The target was a bacterial plasmid stabilization protein.

Target sequence: MRRSTNTRLSIVSRYYTLSAKAQRDIHSIAKQSMANFGEMQTREYVTGLKEVLGGLAINPDKGKSFTNKSDQREYCYLRYMSHVVYYRQRERDIFIIRILHRRMLPERHL

Starting nanobody binder, numbered sequentially along the chain: QVQLQESGGGLVQAGGSLRLSCAASGNTSELDSFGWYRQAPGKEREFVAAIFWLDITHYADSVKGRFTISRDNAKNTVYLQMNSLKPEDTAVYYCASGFGKYWGQGTQVTVSS

Predicted structure:
């Protein structure tokens, strides 16, 4: 009777990297949410956003693609609630460029 | 599991300062958001300050400008710097994480006039 090999589950982690502007976007979103909706809703919104970014790092094809006419670069985006996450796929991570309100036009903010 | 332990409470004169610490142990992924709460005798527990992911902070109106929440991720510790203390700040102070799933035992702060 052979014992099965002790296989450790290795999760090949894929991660995301926040741009400086994306970090400021998240700060602004949370501050505005605190003012409008209070602590509990803000905590849920921000926690959900963090989870969405982690999930996007694991499955970057979940979003849609477009070519920004201003710079001729391909960008990806995914909607989360009232906001849109704009990102690019890189070799080993995804780069989160901006997190903008859904009413904002991305052309000038990417 | 996350375990939270507060420290730094004590007796202080009005106008004085105290710094509370909350050391976390266990699964540190539970440290992405954190809150300080307080409960005075005969009163309900009330919100004091919160720190969220990316160090986004919020404060109860009664403590704005006097209290500062911060954290040191390397030490898994959250702080509450309390300045310009008033007798009305007298309470047991609790730290919490995980949307109130994890609570510390509390530390007494007493502000004498």
């Amino acid at each position: 009777m052979r014992r099965s090999t002790n296989t450790r589950l290795s999760i090949v982690s894929r991660y995301y990297t926040l741009s400086a502007k994306a970090q400021r976007d998240i700060h602004s979103i949370a501050k505005q949410s605190m003012a409008n909706f209070g602590e509990m809703q803000t905590r849920e919104y921000v926690t959900g956003l963090k989870e969405v970014l982690g999930g996007l790092a694991i499955n970057p094809d979940k979003g849609k693609s477009f070519t920004n006419k201003s710079d001729q670069r391909e960008y990806c985006y995914l909607r989360y609630m009232s906001h849109v996450v704009y990102y690019r796929q890189r070799e080993r991570d995804i780069f989160i460029i901006r997190i903008l309100h859904r009413r904002m036009l991305p052309e000038r903010h990417l | 599991q996350v375990q939270l332990q507060e420290s730094g409470g004590g007796l202080v004169q009005a106008g004085g300062s105290l710094r509370l610490s909350c050391a976390a142990s266990g699964n540190t992924s539970e440290l992405d958001s954190f809150g300080w709460y307080r409960q005075a005798p005969g009163k309900e527990r009330e919100f004091v300050a919160a720190i969220f992911w990316l160090d986004i902070t919020h404060y109860a109106d009664s403590v704005k400008g006097r209290f500062t929440i911060s954290r040191d991720n390397a030490k898994n510790t959250v702080y509450l710097q309390m300045n310009s203390l008033k007798p009305e700040d007298t309470a047991v102070y609790y730290c919490a994480s995980g949307f109130g799933k994890y609570w510390g035992q509390g530390t007494q702060v007493t502000v004498s006039s």

All structures and outcomes described here are model predictions, untested by experiment.

Round 1 introduced L54T+F99Q into the binder's CDR2 and CDR3. The starting design, the first parent, had no reliable binding pose, so its residues had no assignable contacts. In silico, the variant's affinity declined. Both mutations traded hydrophobic side chains for polar ones, but their effects could not be separated.

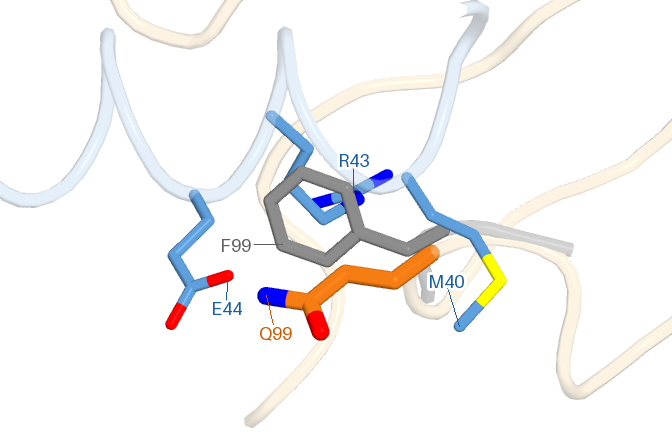
F99Q near target Met40, Arg43 and Glu44, with the parent overlaid on the variant's pose and the old side chain gray, the new one orange and target residues blue. In every panel, a dashed line is a polar contact in that particular model; the text goes by what most predictions agree on, which may be fewer bonds.

Round 2 made I56T in CDR2. Modeling suggested that the binder lost affinity for the target. The pose remained unresolved, but threonine keeps isoleucine's branching while being smaller and more polar, so nonpolar bulk may have mattered here.

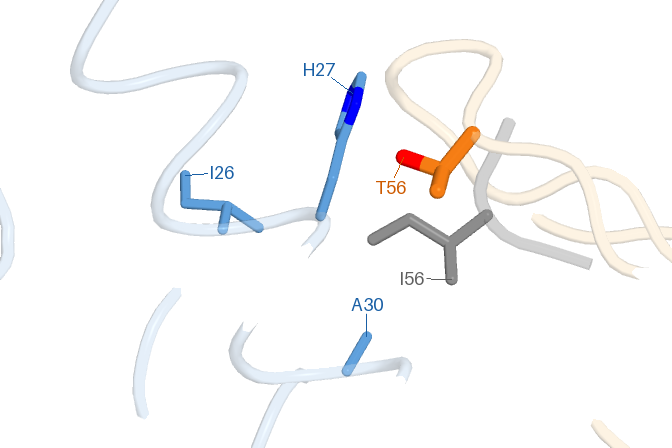
I56T near target Ile26, His27 and Ala30.

Round 3 combined D32W+L54M in CDR1 and CDR2. This sequence was predicted to bind more loosely than the parent. It gave up a negative charge and a branched side chain, but no dependable pose showed which loss counted.

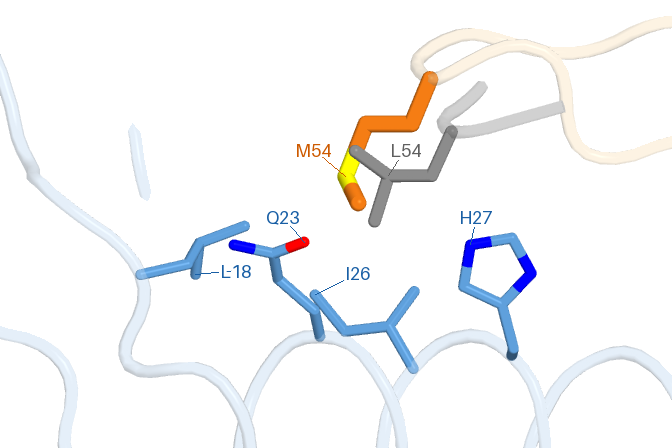
L54M near target Leu18, Gln23, Ile26 and His27.

Round 4 made S33A+A50D+F52Y, removing a hydroxyl from CDR1 and adding a charge and a hydroxyl to CDR2. The variant's computed affinity fell below the parent's. Its placement was too uncertain to suggest a cause.

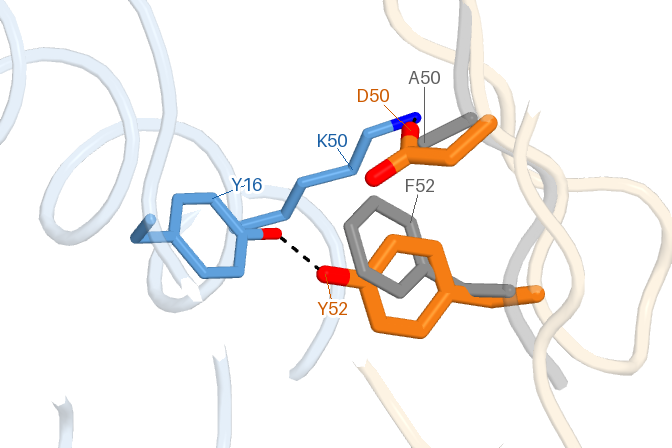
F52Y and A50D with target Tyr16 and Lys50, the parent overlaid on the variant's pose.

Round 5 exchanged aromatic and aliphatic side chains in CDR2 through F52L+I56F. Modeling indicated a loss of affinity, again without a settled pose. Both positions stayed hydrophobic, hinting that shape mattered at one or both.

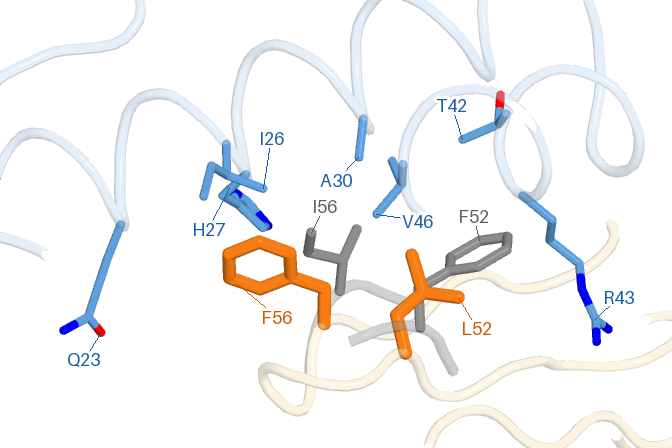
I56F and F52L near target Ile26, His27, Ala30, Arg43 and Val46.

Round 6 applied S33D+G100N to two small residues in CDR1 and CDR3. This sequence was predicted to bind more tightly and became the parent. A credible pose now emerged, in which binder Asp33 lay against target Arg43 and formed a salt bridge with it, while binder Asn100 hydrogen-bonded to the same arginine. Together they plausibly anchored the nanobody on this positive charge.

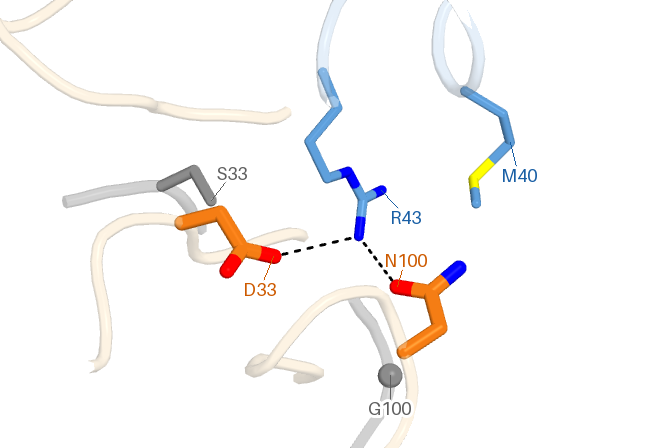
S33D and G100N near target Met40 and Arg43.

Round 7 made F52G+W53G+I56N in CDR2. In the parent, Phe52 rested on target Arg43, Trp53 on target Ile26, Val46, Lys50 and Leu53, and Ile56 on target His27 and Ala30. In silico, affinity dropped sharply. The pose became indeterminate, probably because so much of the loop's hydrophobic contact surface was gone.

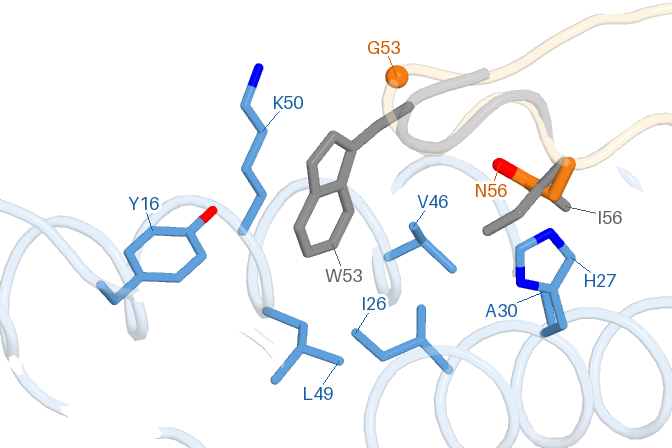
W53G and I56N near target Ile26, His27, Ala30, Val46 and Lys50, the variant overlaid on the parent's pose.

Round 8 used I56V to trim one carbon from the side chain touching target His27 and Ala30. Modeling suggested that the binder lost affinity, and its pose was no longer well defined. As with threonine in round 2, a shorter side chain may have underfilled the space against this helix.

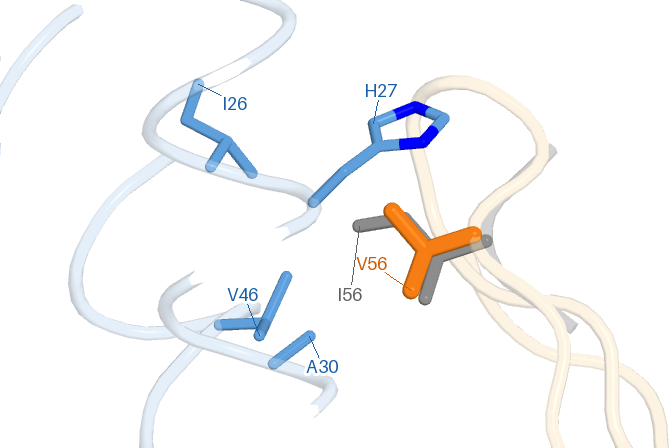
I56V near target Ile26, His27, Ala30 and Val46.

Round 9 introduced D32K+W53D. Binder Asp32 had formed a salt bridge with target Lys50, which also belonged to the patch beneath binder Trp53. The sequence was predicted to bind far more loosely and had no reliable pose. Likely causes were a positive charge facing the lysine and a carboxylate replacing the indole on a largely nonpolar surface.

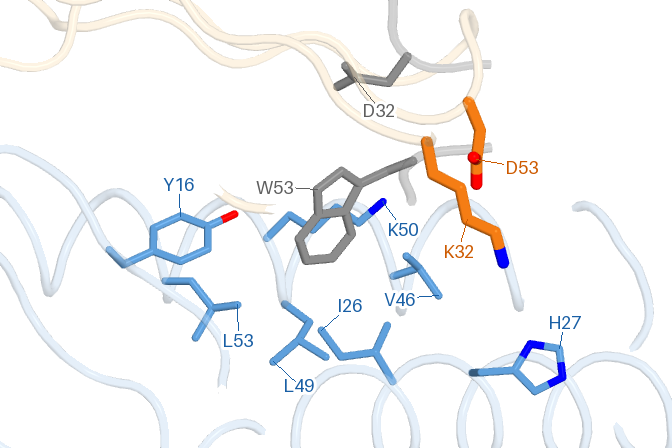
W53D and D32K near target Ile26, Val46, Lys50 and Leu53.

Round 10 made F34Y at a CDR1 position with no consistent target contact. The variant's computed affinity was on par with that of the parent, which was kept. Tyr34 also stayed off the target, so its hydroxyl presumably had little to offer, although binder Asp33 lost its packing against target Arg43.

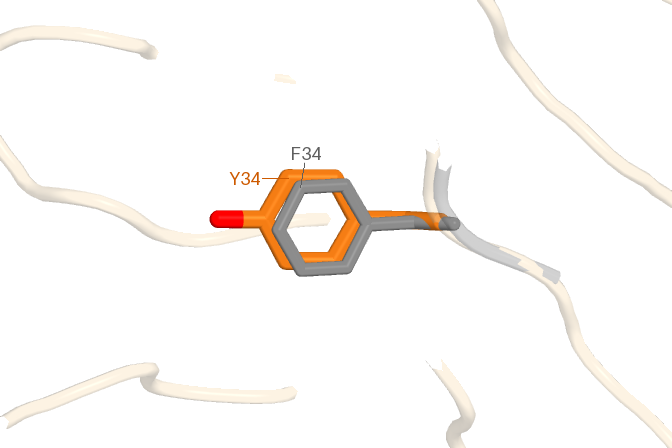
F34Y, with no target residue near enough to be drawn.

Round 11 paired I56N+F99L. Binder Ile56 had contacted target His27 and Ala30, and binder Phe99 had lain against target Arg43 and Thr47. Modeling indicated a large loss of affinity, and the pose became uncertain. Given rounds 2 and 8, a small polar residue at position 56 was a reasonable suspect, though F99L may have contributed.

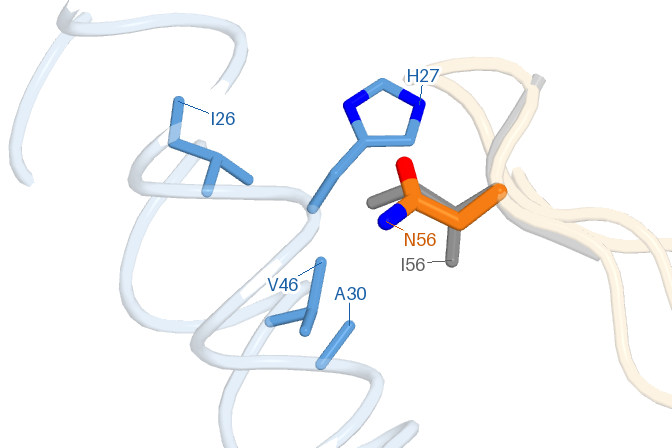
I56N near target Ile26, His27, Ala30 and Val46, the variant overlaid on the parent's pose.

Round 12 made F52I, replacing the CDR2 ring that rested on target Arg43. This sequence was predicted to bind more tightly and became the parent. Ile52 reached target Val46 as well as Arg43, binder Trp53 added a contact with target Tyr16, and binder Ile56 added one with target Ile26. The compact, beta-branched side chain may have let the loop seat more closely. Glycine, leucine and tyrosine had been tried here only alongside other mutations.

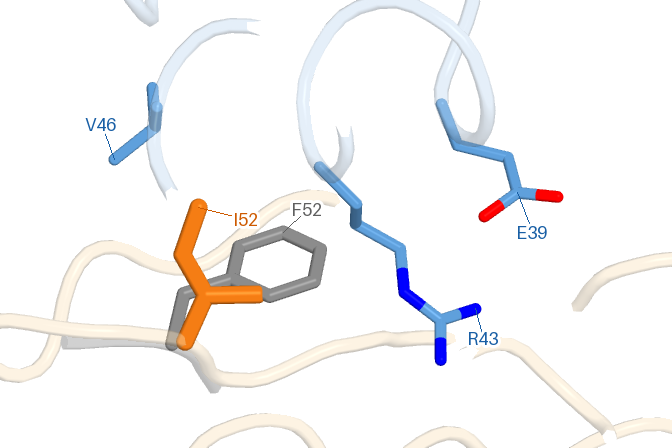
F52I near target Glu39, Arg43 and Val46.

Round 13 introduced H58L in CDR2, where the histidine touched target Ala30, Met34 and Thr42. In silico, affinity improved, and the mutation was carried forward. Leu58 kept the contacts with target Met34 and Thr42, while binder Trp53 gained packing against target Leu53 and binder Ile52 lost its contact with target Arg43. An aliphatic side chain probably suited the methionine and the threonine methyl better than a polar imidazole did.

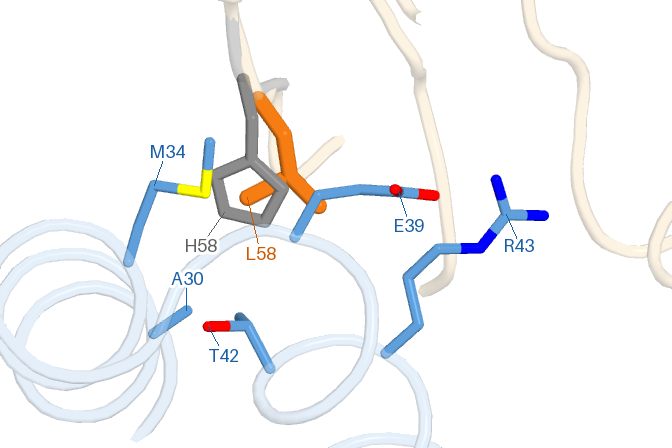
H58L near target Ala30, Met34, Glu39 and Thr42.

Round 14 combined S29A+F99N+N100R. In CDR1, Ser29 had no persistent contact. In CDR3, Phe99 by now only grazed target Arg43 and Thr47, and Asn100 only grazed Arg43. Modeling suggested that the binder gained affinity, and this variant became the parent. Ala29 stayed clear of the target and Asn99 just brushed Arg43, but Arg100 lay against target Met40. Binder framework residue Tyr37 picked up packing on target Glu39, while binder Trp53 lost contact with target Tyr16 and Leu49. The arginine's long aliphatic stem may have helped, but no mutation could be credited alone.

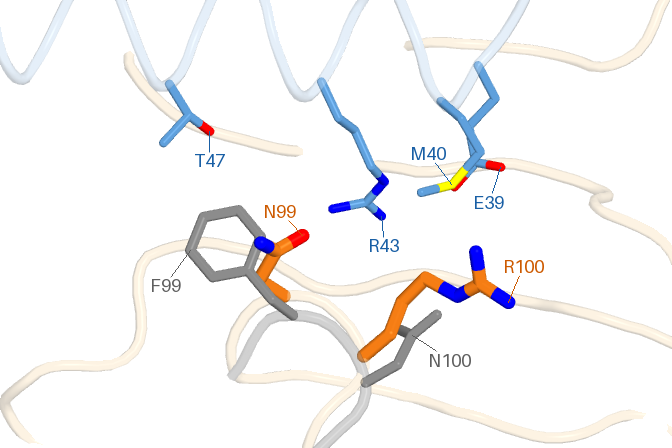
F99N and N100R near target Glu39, Met40, Arg43 and Thr47.

Round 15 made R100Y, replacing the side chain that lay on target Met40. The sequence was predicted to bind about as tightly as the parent, which was retained. Tyr100 hydrogen-bonded to target Glu39 and leaned on target Arg43, while binder Tyr37 lost its packing on Glu39. The gains and losses apparently balanced, suggesting that a positive charge was not essential here.

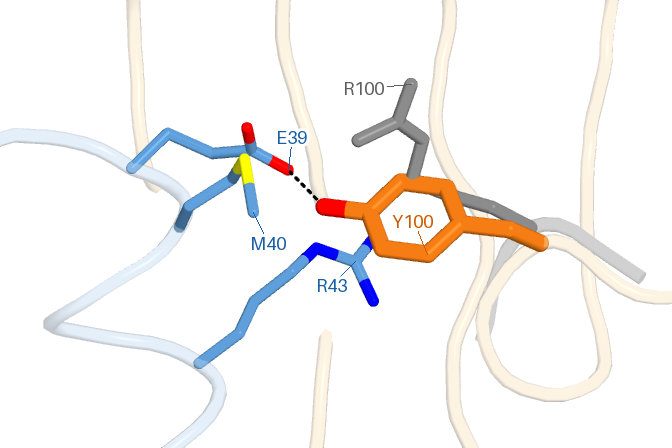
R100Y near target Glu39, Met40 and Arg43.

Round 16 introduced I56N+L58N+Y59W in CDR2. Ile56 had contacted target His27 and Ala30, Leu58 had covered target Met34 and Thr42, and Tyr59 had made only glancing contact with Met34. The variant's computed affinity fell steeply, and no trustworthy pose remained. Two polar amides probably could not replace the aliphatic packing, while the tryptophan's role was unclear.

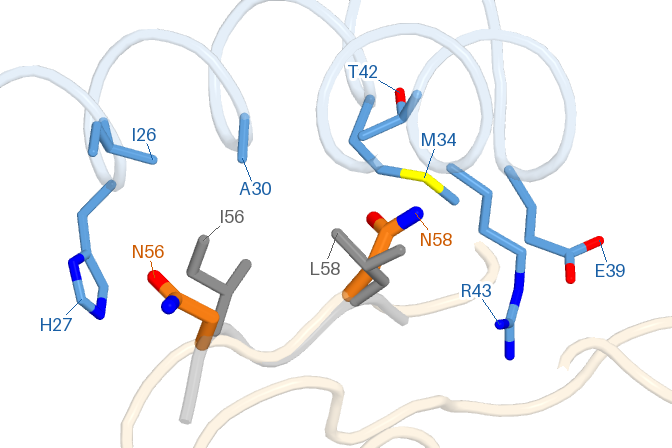
L58N and I56N near target His27, Ala30, Met34 and Thr42, the variant overlaid on the parent's pose.

The best design overall came from round 14 and carried S29A+S33D+F52I+H58L+F99N+G100R. It had a confidently modeled interface and was predicted to bind far better than the starting nanobody.

Final sequence: QVQLQESGGGLVQAGGSLRLSCAASGNTAELDDFGWYRQAPGKEREFVAAIIWLDITLYADSVKGRFTISRDNAKNTVYLQMNSLKPEDTAVYYCASGNRKYWGQGTQVTVSS

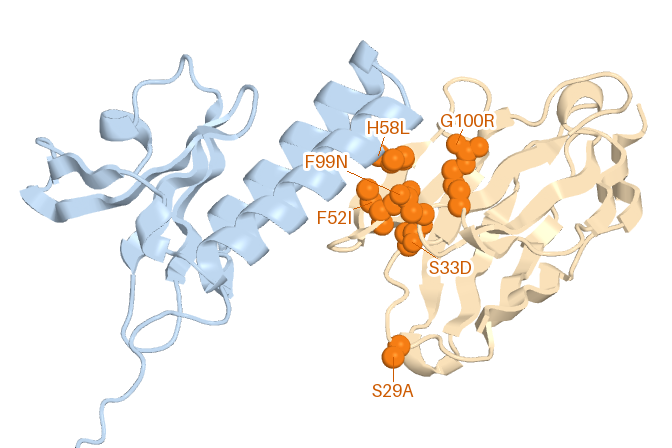
The final complex, with the target pale blue, the binder pale orange and side chains that differ from the start shown as orange spheres.

Against this mostly helical site, the predictions favored a hydrophobic CDR2. Binder Trp53 spread a large aromatic surface over target Ile26, Val46, Lys50 and Leu53. Around it, aliphatic side chains fitted best: binder Ile52 on target Val46, binder Ile56 on target His27 and Ala30, and binder Leu58 on target Met34 and Thr42. Binder Leu54 packed against target Leu18 and Ile26 and made a backbone hydrogen bond to target His27.

The models also favored acidic residues in CDR1, with binder Asp32 and Asp33 forming salt bridges to target Lys50 and Arg43, respectively. From the binder framework, Tyr37 hydrogen-bonded to target Glu39 and Arg43, and Phe47 packed against target Met34 and Glu39. Binder position 100 accepted either arginine or tyrosine, and binder position 34 either phenylalanine or tyrosine. The predictions argued most directly against shortening binder Ile56 or making it polar. On the evidence of combined mutations, they also disfavored removing binder Trp53 or Asp32 and placing polar residues at binder positions 54 and 58.